The target is the acyl carrier protein of citrate lyase from Bacillota, a small subunit of the enzyme that cleaves citrate. The binding site centers on a helix that displays charged side chains among small, uncharged ones, with loops nearby.

Target sequence: MEIINQSTSGTLESSDIQIILGPNKQGIDIDIRSSVQKQFGEHIDMLIRKILSDKMIEHAKVLVVDNGALDCTIRARMETAIYRSIEGNQRVEWGVIK

The starting design is an 85-residue helical minibinder: QSEEEEIYERLRELAPSMPEHDSSYDAGIDLLIAYAAAGLDEDRIIRLGAEVFDRRDLRAFVESGGPWPTSSERRFAERILEAMA

Its first two helices make most of the contacts. Each step mutates the reference, meaning the best design so far, and is compared with it. All structures and changes in binding come from computation, not experiment.

## Step 1: Leu14→Ser + Ala27→Tyr

The binder's Leu14, in helix 1, packs against target Cys72 and Ala76, while Ala27, in helix 2, rests on target Arg77. Predicted affinity is far lower, and the starting design remains the reference. No reliable pose emerges. Serine may leave a gap, tyrosine may crowd its neighbors, or both.

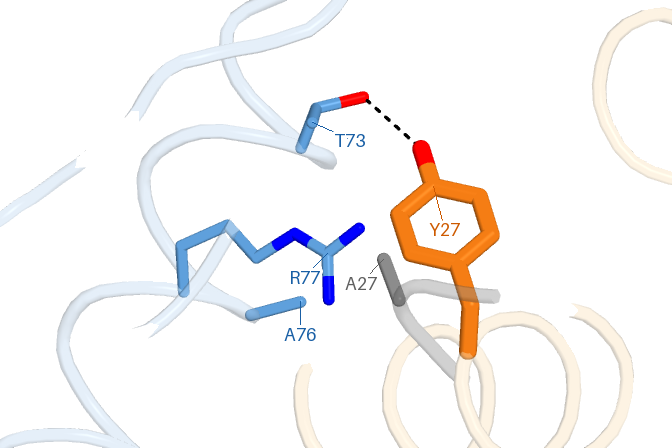
Ala27→Tyr near target Thr73, Ala76 and Arg77, with the old side chain gray, the new one orange and target residues blue. Each close-up shows one of several predicted models, with close polar atoms joined by dashes; the text counts only contacts that most of the models share.

## Step 2: Ser64→Arg + Phe76→Leu

Neither Ser64 in binder helix 4 nor Phe76 in helix 5 touches the target consistently. The pair brings a predicted gain and is carried forward. Leu76 packs against target Ile97, Arg64 makes no lasting contact, and binder Ala34 shifts from target Thr80 to Arg84. The new hydrophobic contact may help, but neither mutation is tested alone.

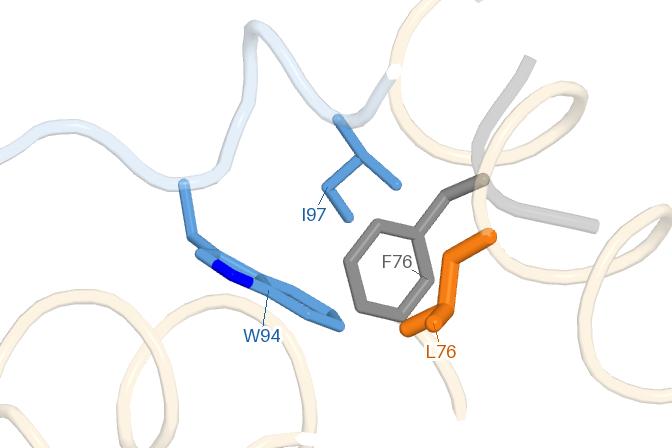
Phe76→Leu beside target Trp94 and Ile97.

## Step 3: Gly65→Arg + Trp68→Glu

Both positions lie in a binder loop, where Gly65 has no regular contact and Trp68 lies against target Thr11 and Glu13. Predicted affinity is lower, so the reference stands. Neither new residue engages the target. Losing the ring's packing is a likely cost, though replacing a flexible glycine could also strain the loop.

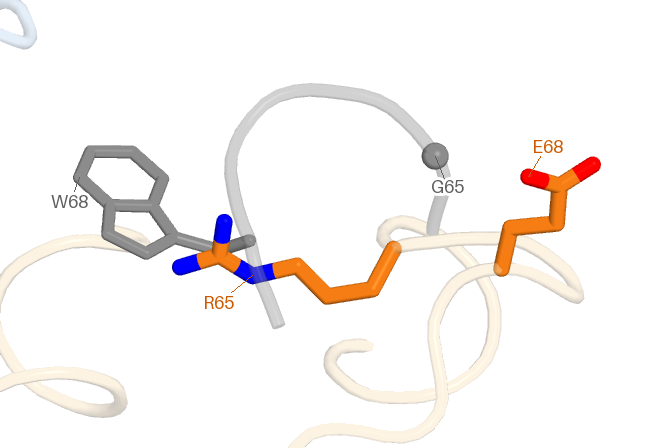
Trp68→Glu and Gly65→Arg, with no target residue close enough to draw.

## Step 4: Leu14→Arg + Ser17→Val

In binder helix 1, Leu14 covers target Cys72 and Ala76, and Ser17 grazes target Leu70 and Cys72. The result is a large predicted loss, with no trustworthy pose, and the pair is dropped. A long, charged arginine probably suits this small nonpolar patch poorly.

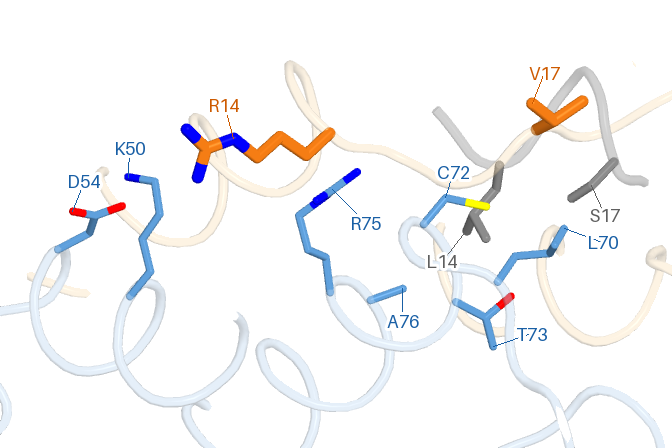
Leu14→Arg and Ser17→Val overlaid on the reference pose, near target Leu70, Cys72, Arg75 and Ala76.

## Step 5: Glu6→Arg + Tyr25→Ile

Binder Glu6, in helix 1, forms a salt bridge with target Lys55 but sits near the like-charged target Glu79. Tyr25, in helix 2, has no persistent contact. Predicted affinity rises, making this the new reference.

Arg6 reverses the arrangement, pairing with Glu79 while sitting near Lys55. Ile25 stays off the target, and binder Ser72 picks up target Trp94. Since one attraction and one repulsion are traded for another of each, the contacts do not clearly explain the gain.

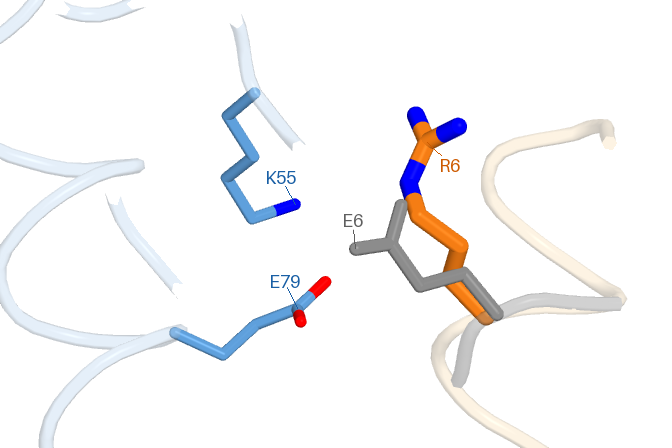
Glu6→Arg with target Lys55 and Glu79.

## Step 6: Ile33→Asp + Glu42→Pro

Ile33, in binder helix 2, packs against target Trp94, while Glu42, in helix 3, makes no stable contact. Predicted affinity is higher, and both mutations join the reference.

Asp33 forms a salt bridge with target Arg84 and a hydrogen bond with Trp94, and Pro42 packs on that tryptophan. Binder Asp30 and Ala34 gain contact with target Thr80, and Ala37 forms a backbone-to-backbone hydrogen bond with target Gln90. The Arg6 salt bridge and the Ser72 contact disappear. The mutations plausibly complement each other, with aspartate satisfying polar groups and proline supplying nonpolar surface.

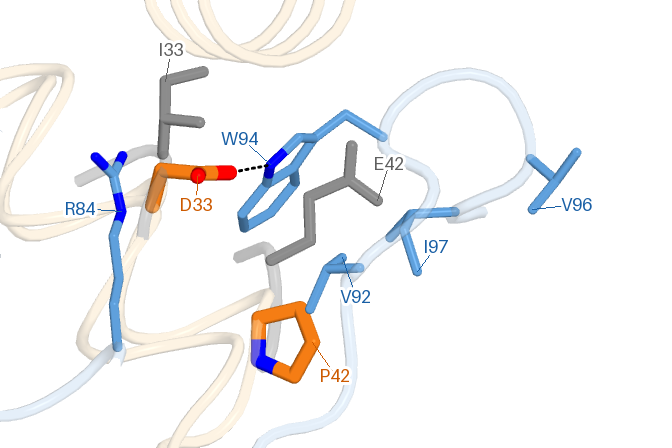
Ile33→Asp and Glu42→Pro around target Arg84, Val92 and Trp94.

## Step 7: Leu31→Ser + Ala38→Met

Along binder helix 2, Leu31 leans on target Glu79 and Ala38 on target Tyr83. Predicted affinity falls sharply, and the reference is kept. The pose is uncertain, but serine may remove needed packing, and methionine may not fit where alanine does.

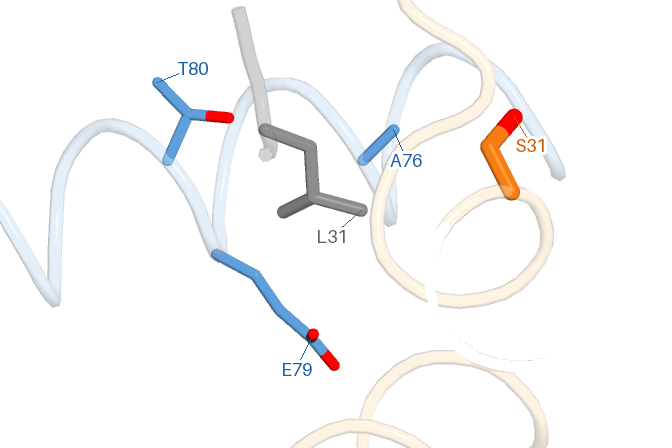
Leu31→Ser overlaid on the reference pose, near target Ala76, Glu79 and Thr80.

## Step 8: Glu13→Trp + Leu14→Thr

Binder Glu13, in helix 1, forms a salt bridge with target Arg75, next to Leu14 on target Cys72 and Ala76. A large predicted loss rules the pair out. Trp13 only brushes Cys72, and Thr14 retains just Ala76. Binder Glu3 loses its packing on target Tyr83, and Ser23 loses target Ser15 and Asp16. Giving up a charge pair and part of the nonpolar cover seems to loosen the wider interface.

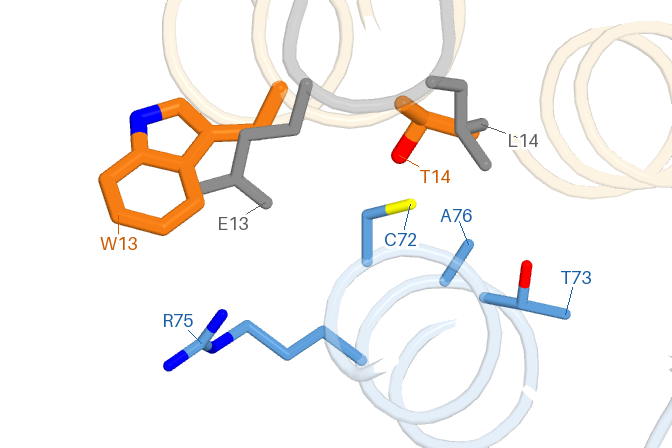
Glu13→Trp and Leu14→Thr near target Cys72, Arg75 and Ala76.

## Step 9: Ala27→Tyr + Asp33→Glu

Binder Ala27 sits against target Arg77, and Asp33 bonds to target Arg84 and Trp94. Predicted affinity is much lower, and the reference is unchanged. As in step 1, a design with Tyr27 has no dependable pose, which suggests too little room for a ring, though Glu33 may share the blame.

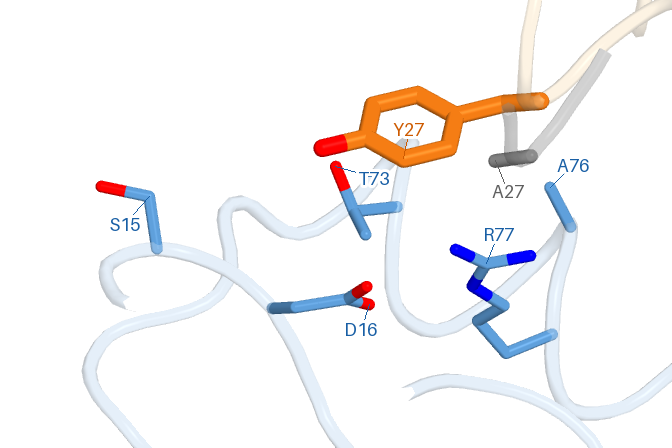
Ala27→Tyr near target Asp16, Thr73, Ala76 and Arg77.

## Step 10: Leu31→Lys + Ala37→Thr

Leu31 of the binder packs on target Glu79, and the backbone of Ala37 bonds to that of target Gln90. The predicted loss is large, so neither mutation is kept. Lysine could in principle pair with Glu79, yet no convincing pose appears. As with serine, leucine's nonpolar bulk may be missed, and branched threonine may disturb the helix.

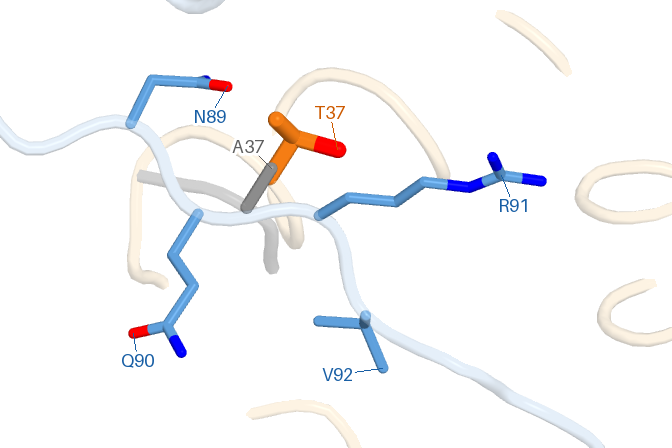
Ala37→Thr overlaid on the reference pose, beside target Asn89, Gln90, Arg91 and Val92.

## Step 11: Leu14→Trp + Pro42→Trp

Binder Leu14 contacts target Cys72 and Ala76, and Pro42 contacts target Trp94. Predicted affinity drops steeply, and the variant is set aside. Its placement is unresolved. Both sites stay hydrophobic, so excess bulk at either one is a reasonable explanation.

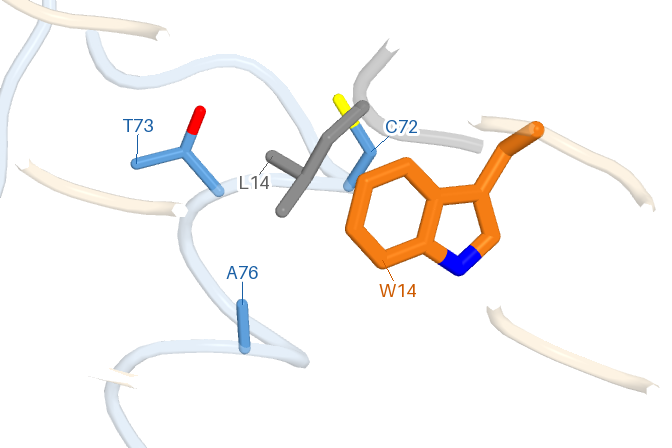
Leu14→Trp overlaid on the reference pose, near target Cys72, Thr73 and Ala76.

## Step 12: Leu14→Tyr + Arg75→Ile

Leu14 again starts on target Cys72 and Ala76, while the binder's own Arg75, in helix 5, packs on target Trp94 and Gly95. The reference stays, as predicted affinity is far lower.

Ile75 keeps both contacts, but Tyr14 loses Cys72. Helix 1 rearranges: binder Glu3 stops packing on target Tyr83, and Arg10 gives up its packing on target Arg75 and nears the like-charged Lys55. Binder Leu31 and Tyr35 add some packing, but the ring at position 14 probably spoils the fit.

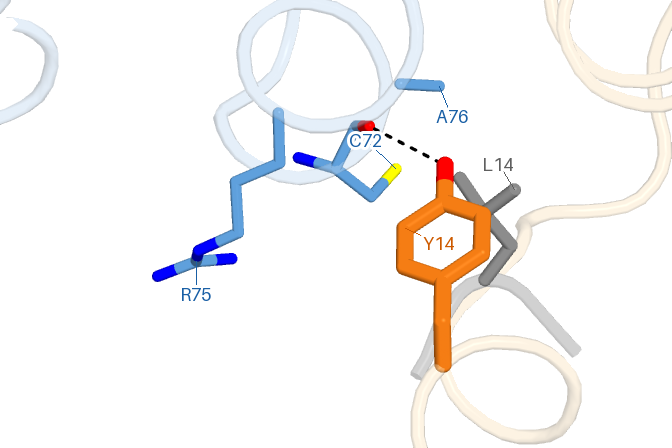
Leu14→Tyr near target Cys72, Arg75 and Ala76.

## Step 13: Leu14→Arg + Pro42→Ala

These mutations replace the binder's Leu14, on target Cys72 and Ala76, and its Pro42, on target Trp94. They give a large predicted loss and are discarded. Ala42 still reaches Trp94, whereas Arg14 leaves its patch and only skims target Glu79. Binder Glu13 loses its salt bridge, Ser23 its hydrogen bond and Asp30 its packing on target Thr80. This points toward position 14 as the main cause.

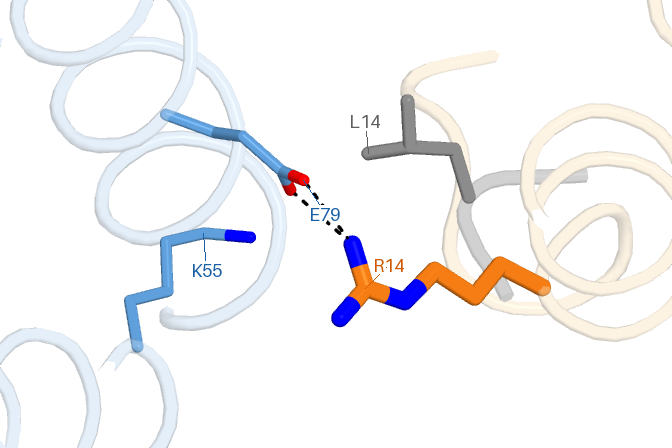
Leu14→Arg with target Lys55 and Glu79.

## Step 14: Asp30→Tyr + Arg75→Ser

Binder Asp30, in helix 2, forms salt bridges with target Arg77 and Arg84 and packs on Thr80. Binder Arg75 lies on target Trp94 and Gly95. Predicted affinity is far below that of the reference, which is retained. No pose is well supported, plausibly because tyrosine cannot balance two arginines and serine offers little packing.

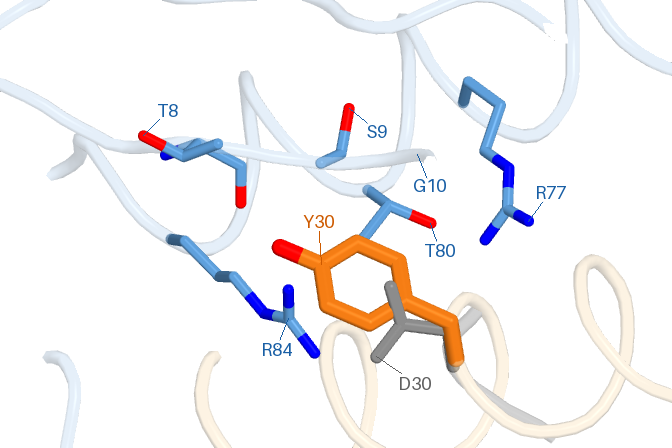
Asp30→Tyr overlaid on the reference pose, near target Arg77, Thr80 and Arg84.

## Step 15: Glu3→Leu + Asp33→Glu

Glu3, in binder helix 1, both packs against and hydrogen-bonds to target Tyr83, while Asp33 holds target Arg84 and Trp94. A large predicted loss leaves the reference in place.

Leu3 keeps only the packing, and Glu33 keeps the Trp94 bond but loses the salt bridge. Binder Ala36 gains target Val92, while Asp30 and Ala38 lose their packing. Glutamate has the same charge as aspartate, but its extra carbon may misplace that charge.

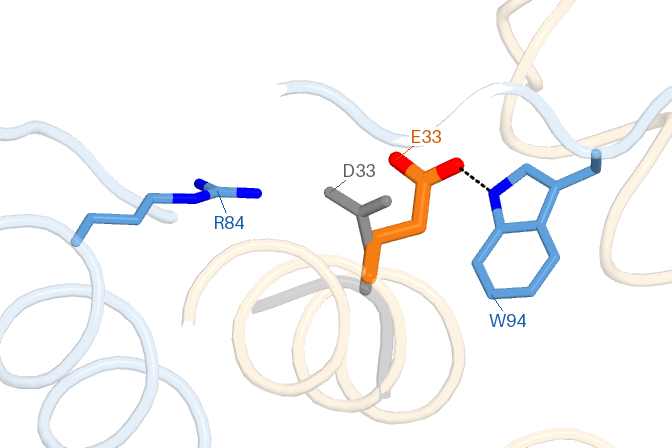
Asp33→Glu with target Arg84 and Trp94.

## Step 16: Asp30→Leu + Glu73→Ile

Binder Asp30 pairs with target Arg77 and Arg84, whereas Glu73, in helix 5, has no consistent target partner. Predicted affinity is much lower, with no credible pose, and the pair is rejected. Leucine is close to aspartate in shape, so the missing charge is the likeliest cause.

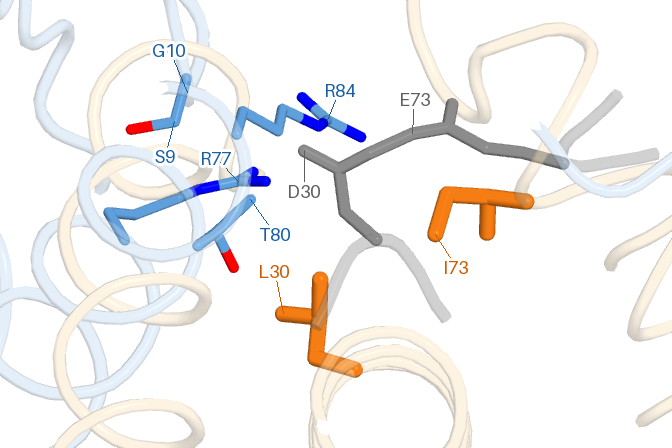
Asp30→Leu and Glu73→Ile overlaid on the reference pose, with target Arg77, Thr80 and Arg84.

## Step 17: Ser24→Thr + Asp26→Asn

In binder helix 2, Ser24 lightly touches target Thr73, and Asp26 forms a salt bridge with target Arg77 near the like-charged Asp16. These conservative mutations produce a large predicted loss and are not adopted.

Asn26 offers Arg77 only a hydrogen bond, and Thr24 has no steady contact. Binder Asp30 loses target Thr80, and Trp68 loses target Thr11. The salt bridge appears to be worth more than relief from the repulsion.

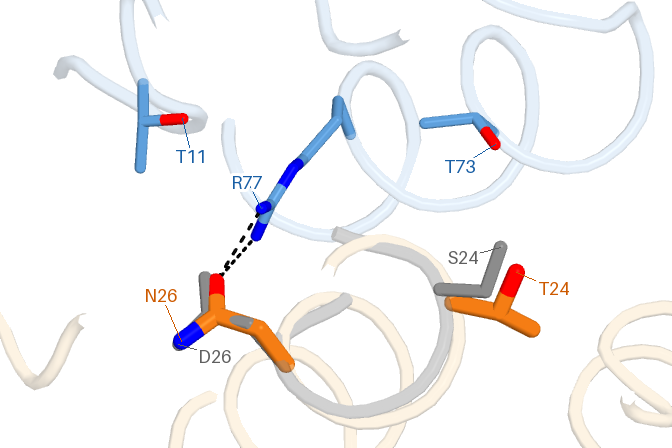
Ser24→Thr and Asp26→Asn near target Thr11, Thr73 and Arg77.

## Step 18: Asp30→Gly + Ala36→Met

On binder helix 2, Asp30 links target Arg77 and Arg84, and Ala36 touches target Trp94. Predicted affinity falls a long way, so the reference holds. The binder cannot be placed with confidence. Glycine removes both salt bridges and tends to weaken helices, and methionine may crowd the tryptophan.

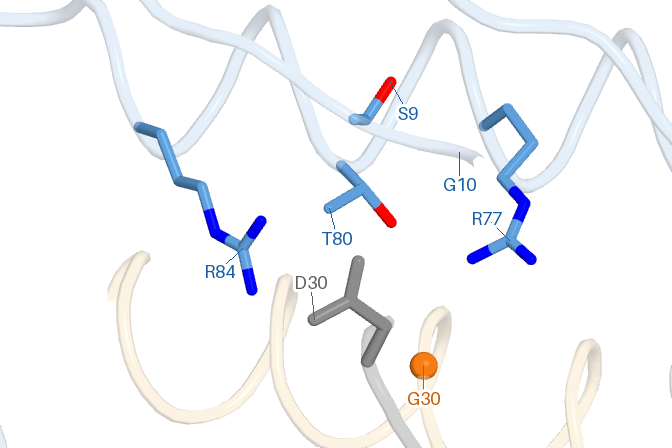
Asp30→Gly overlaid on the reference pose, near target Arg77, Thr80 and Arg84.

## Step 19: Ala27→Tyr + Asp30→Arg

Binder Ala27 and Asp30 both meet target Arg77, and Asp30 also reaches Thr80 and Arg84. The outcome is a large predicted loss, without a reliable pose, and the variant is dropped. Arg30 would bring positive charge to two target arginines, adding to the crowding suspected for Tyr27.

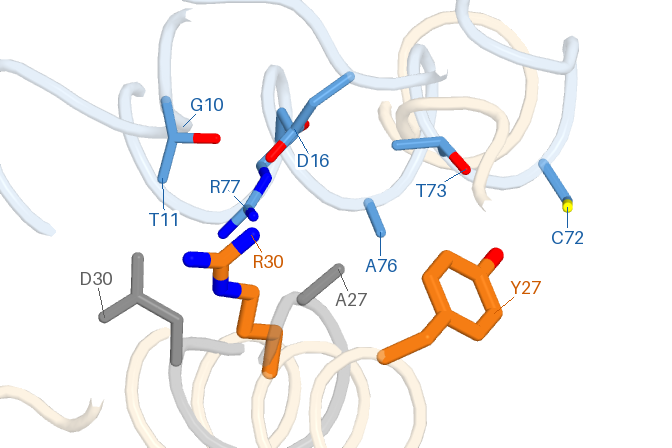
Ala27→Tyr and Asp30→Arg overlaid on the reference pose, near target Asp16, Thr73, Ala76 and Arg77.

## What the predictions favor

The best design is the reference from step 6, carrying Glu6→Arg + Tyr25→Ile + Ile33→Asp + Glu42→Pro + Ser64→Arg + Phe76→Leu. Its predicted affinity is far higher than the starting design's, and its interface is modelled with confidence.

Final sequence: QSEEERIYERLRELAPSMPEHDSSIDAGIDLLDAYAAAGLDPDRIIRLGAEVFDRRDLRAFVERGGPWPTSSERRLAERILEAMA

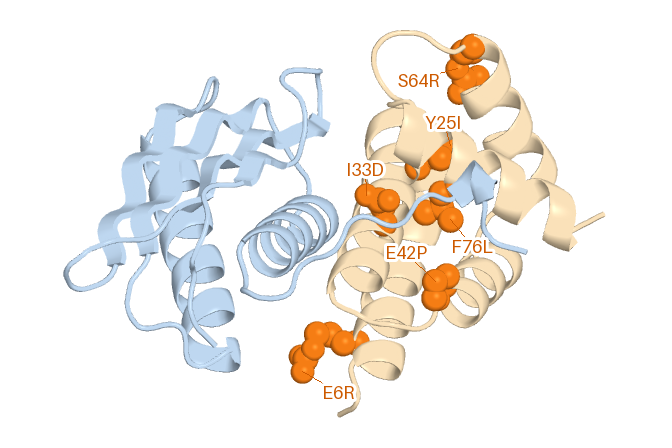
The final complex, with the target pale blue, the binder pale orange and the mutated side chains as orange spheres.

Because mutations come in pairs, each preference is an inference, best supported where a position is changed repeatedly. The predictions favor aspartates at binder positions 26, 30 and 33, facing target Arg77 and Arg84. They also favor a midsized aliphatic side chain at 14, over target Cys72 and Ala76, since every variant that replaces Leu14 has much lower predicted affinity. Leucine is likewise preferred at 31, and small alanine at 27.

Around this core, binder Glu3, Arg10 and Glu13 supply polar partners for target Tyr83, Glu79 and Arg75, and Trp68 covers the target loop at Thr11. Target Trp94 is best served by a hydrogen bond from binder Asp33 and packing from Ala36, Pro42, Ile45, Ile46, Arg75 and Leu76.

The predictions argue against neutralizing or reversing the acidic row, lengthening Asp33, placing aromatic rings at 14 or 27, and making 14 or 31 polar.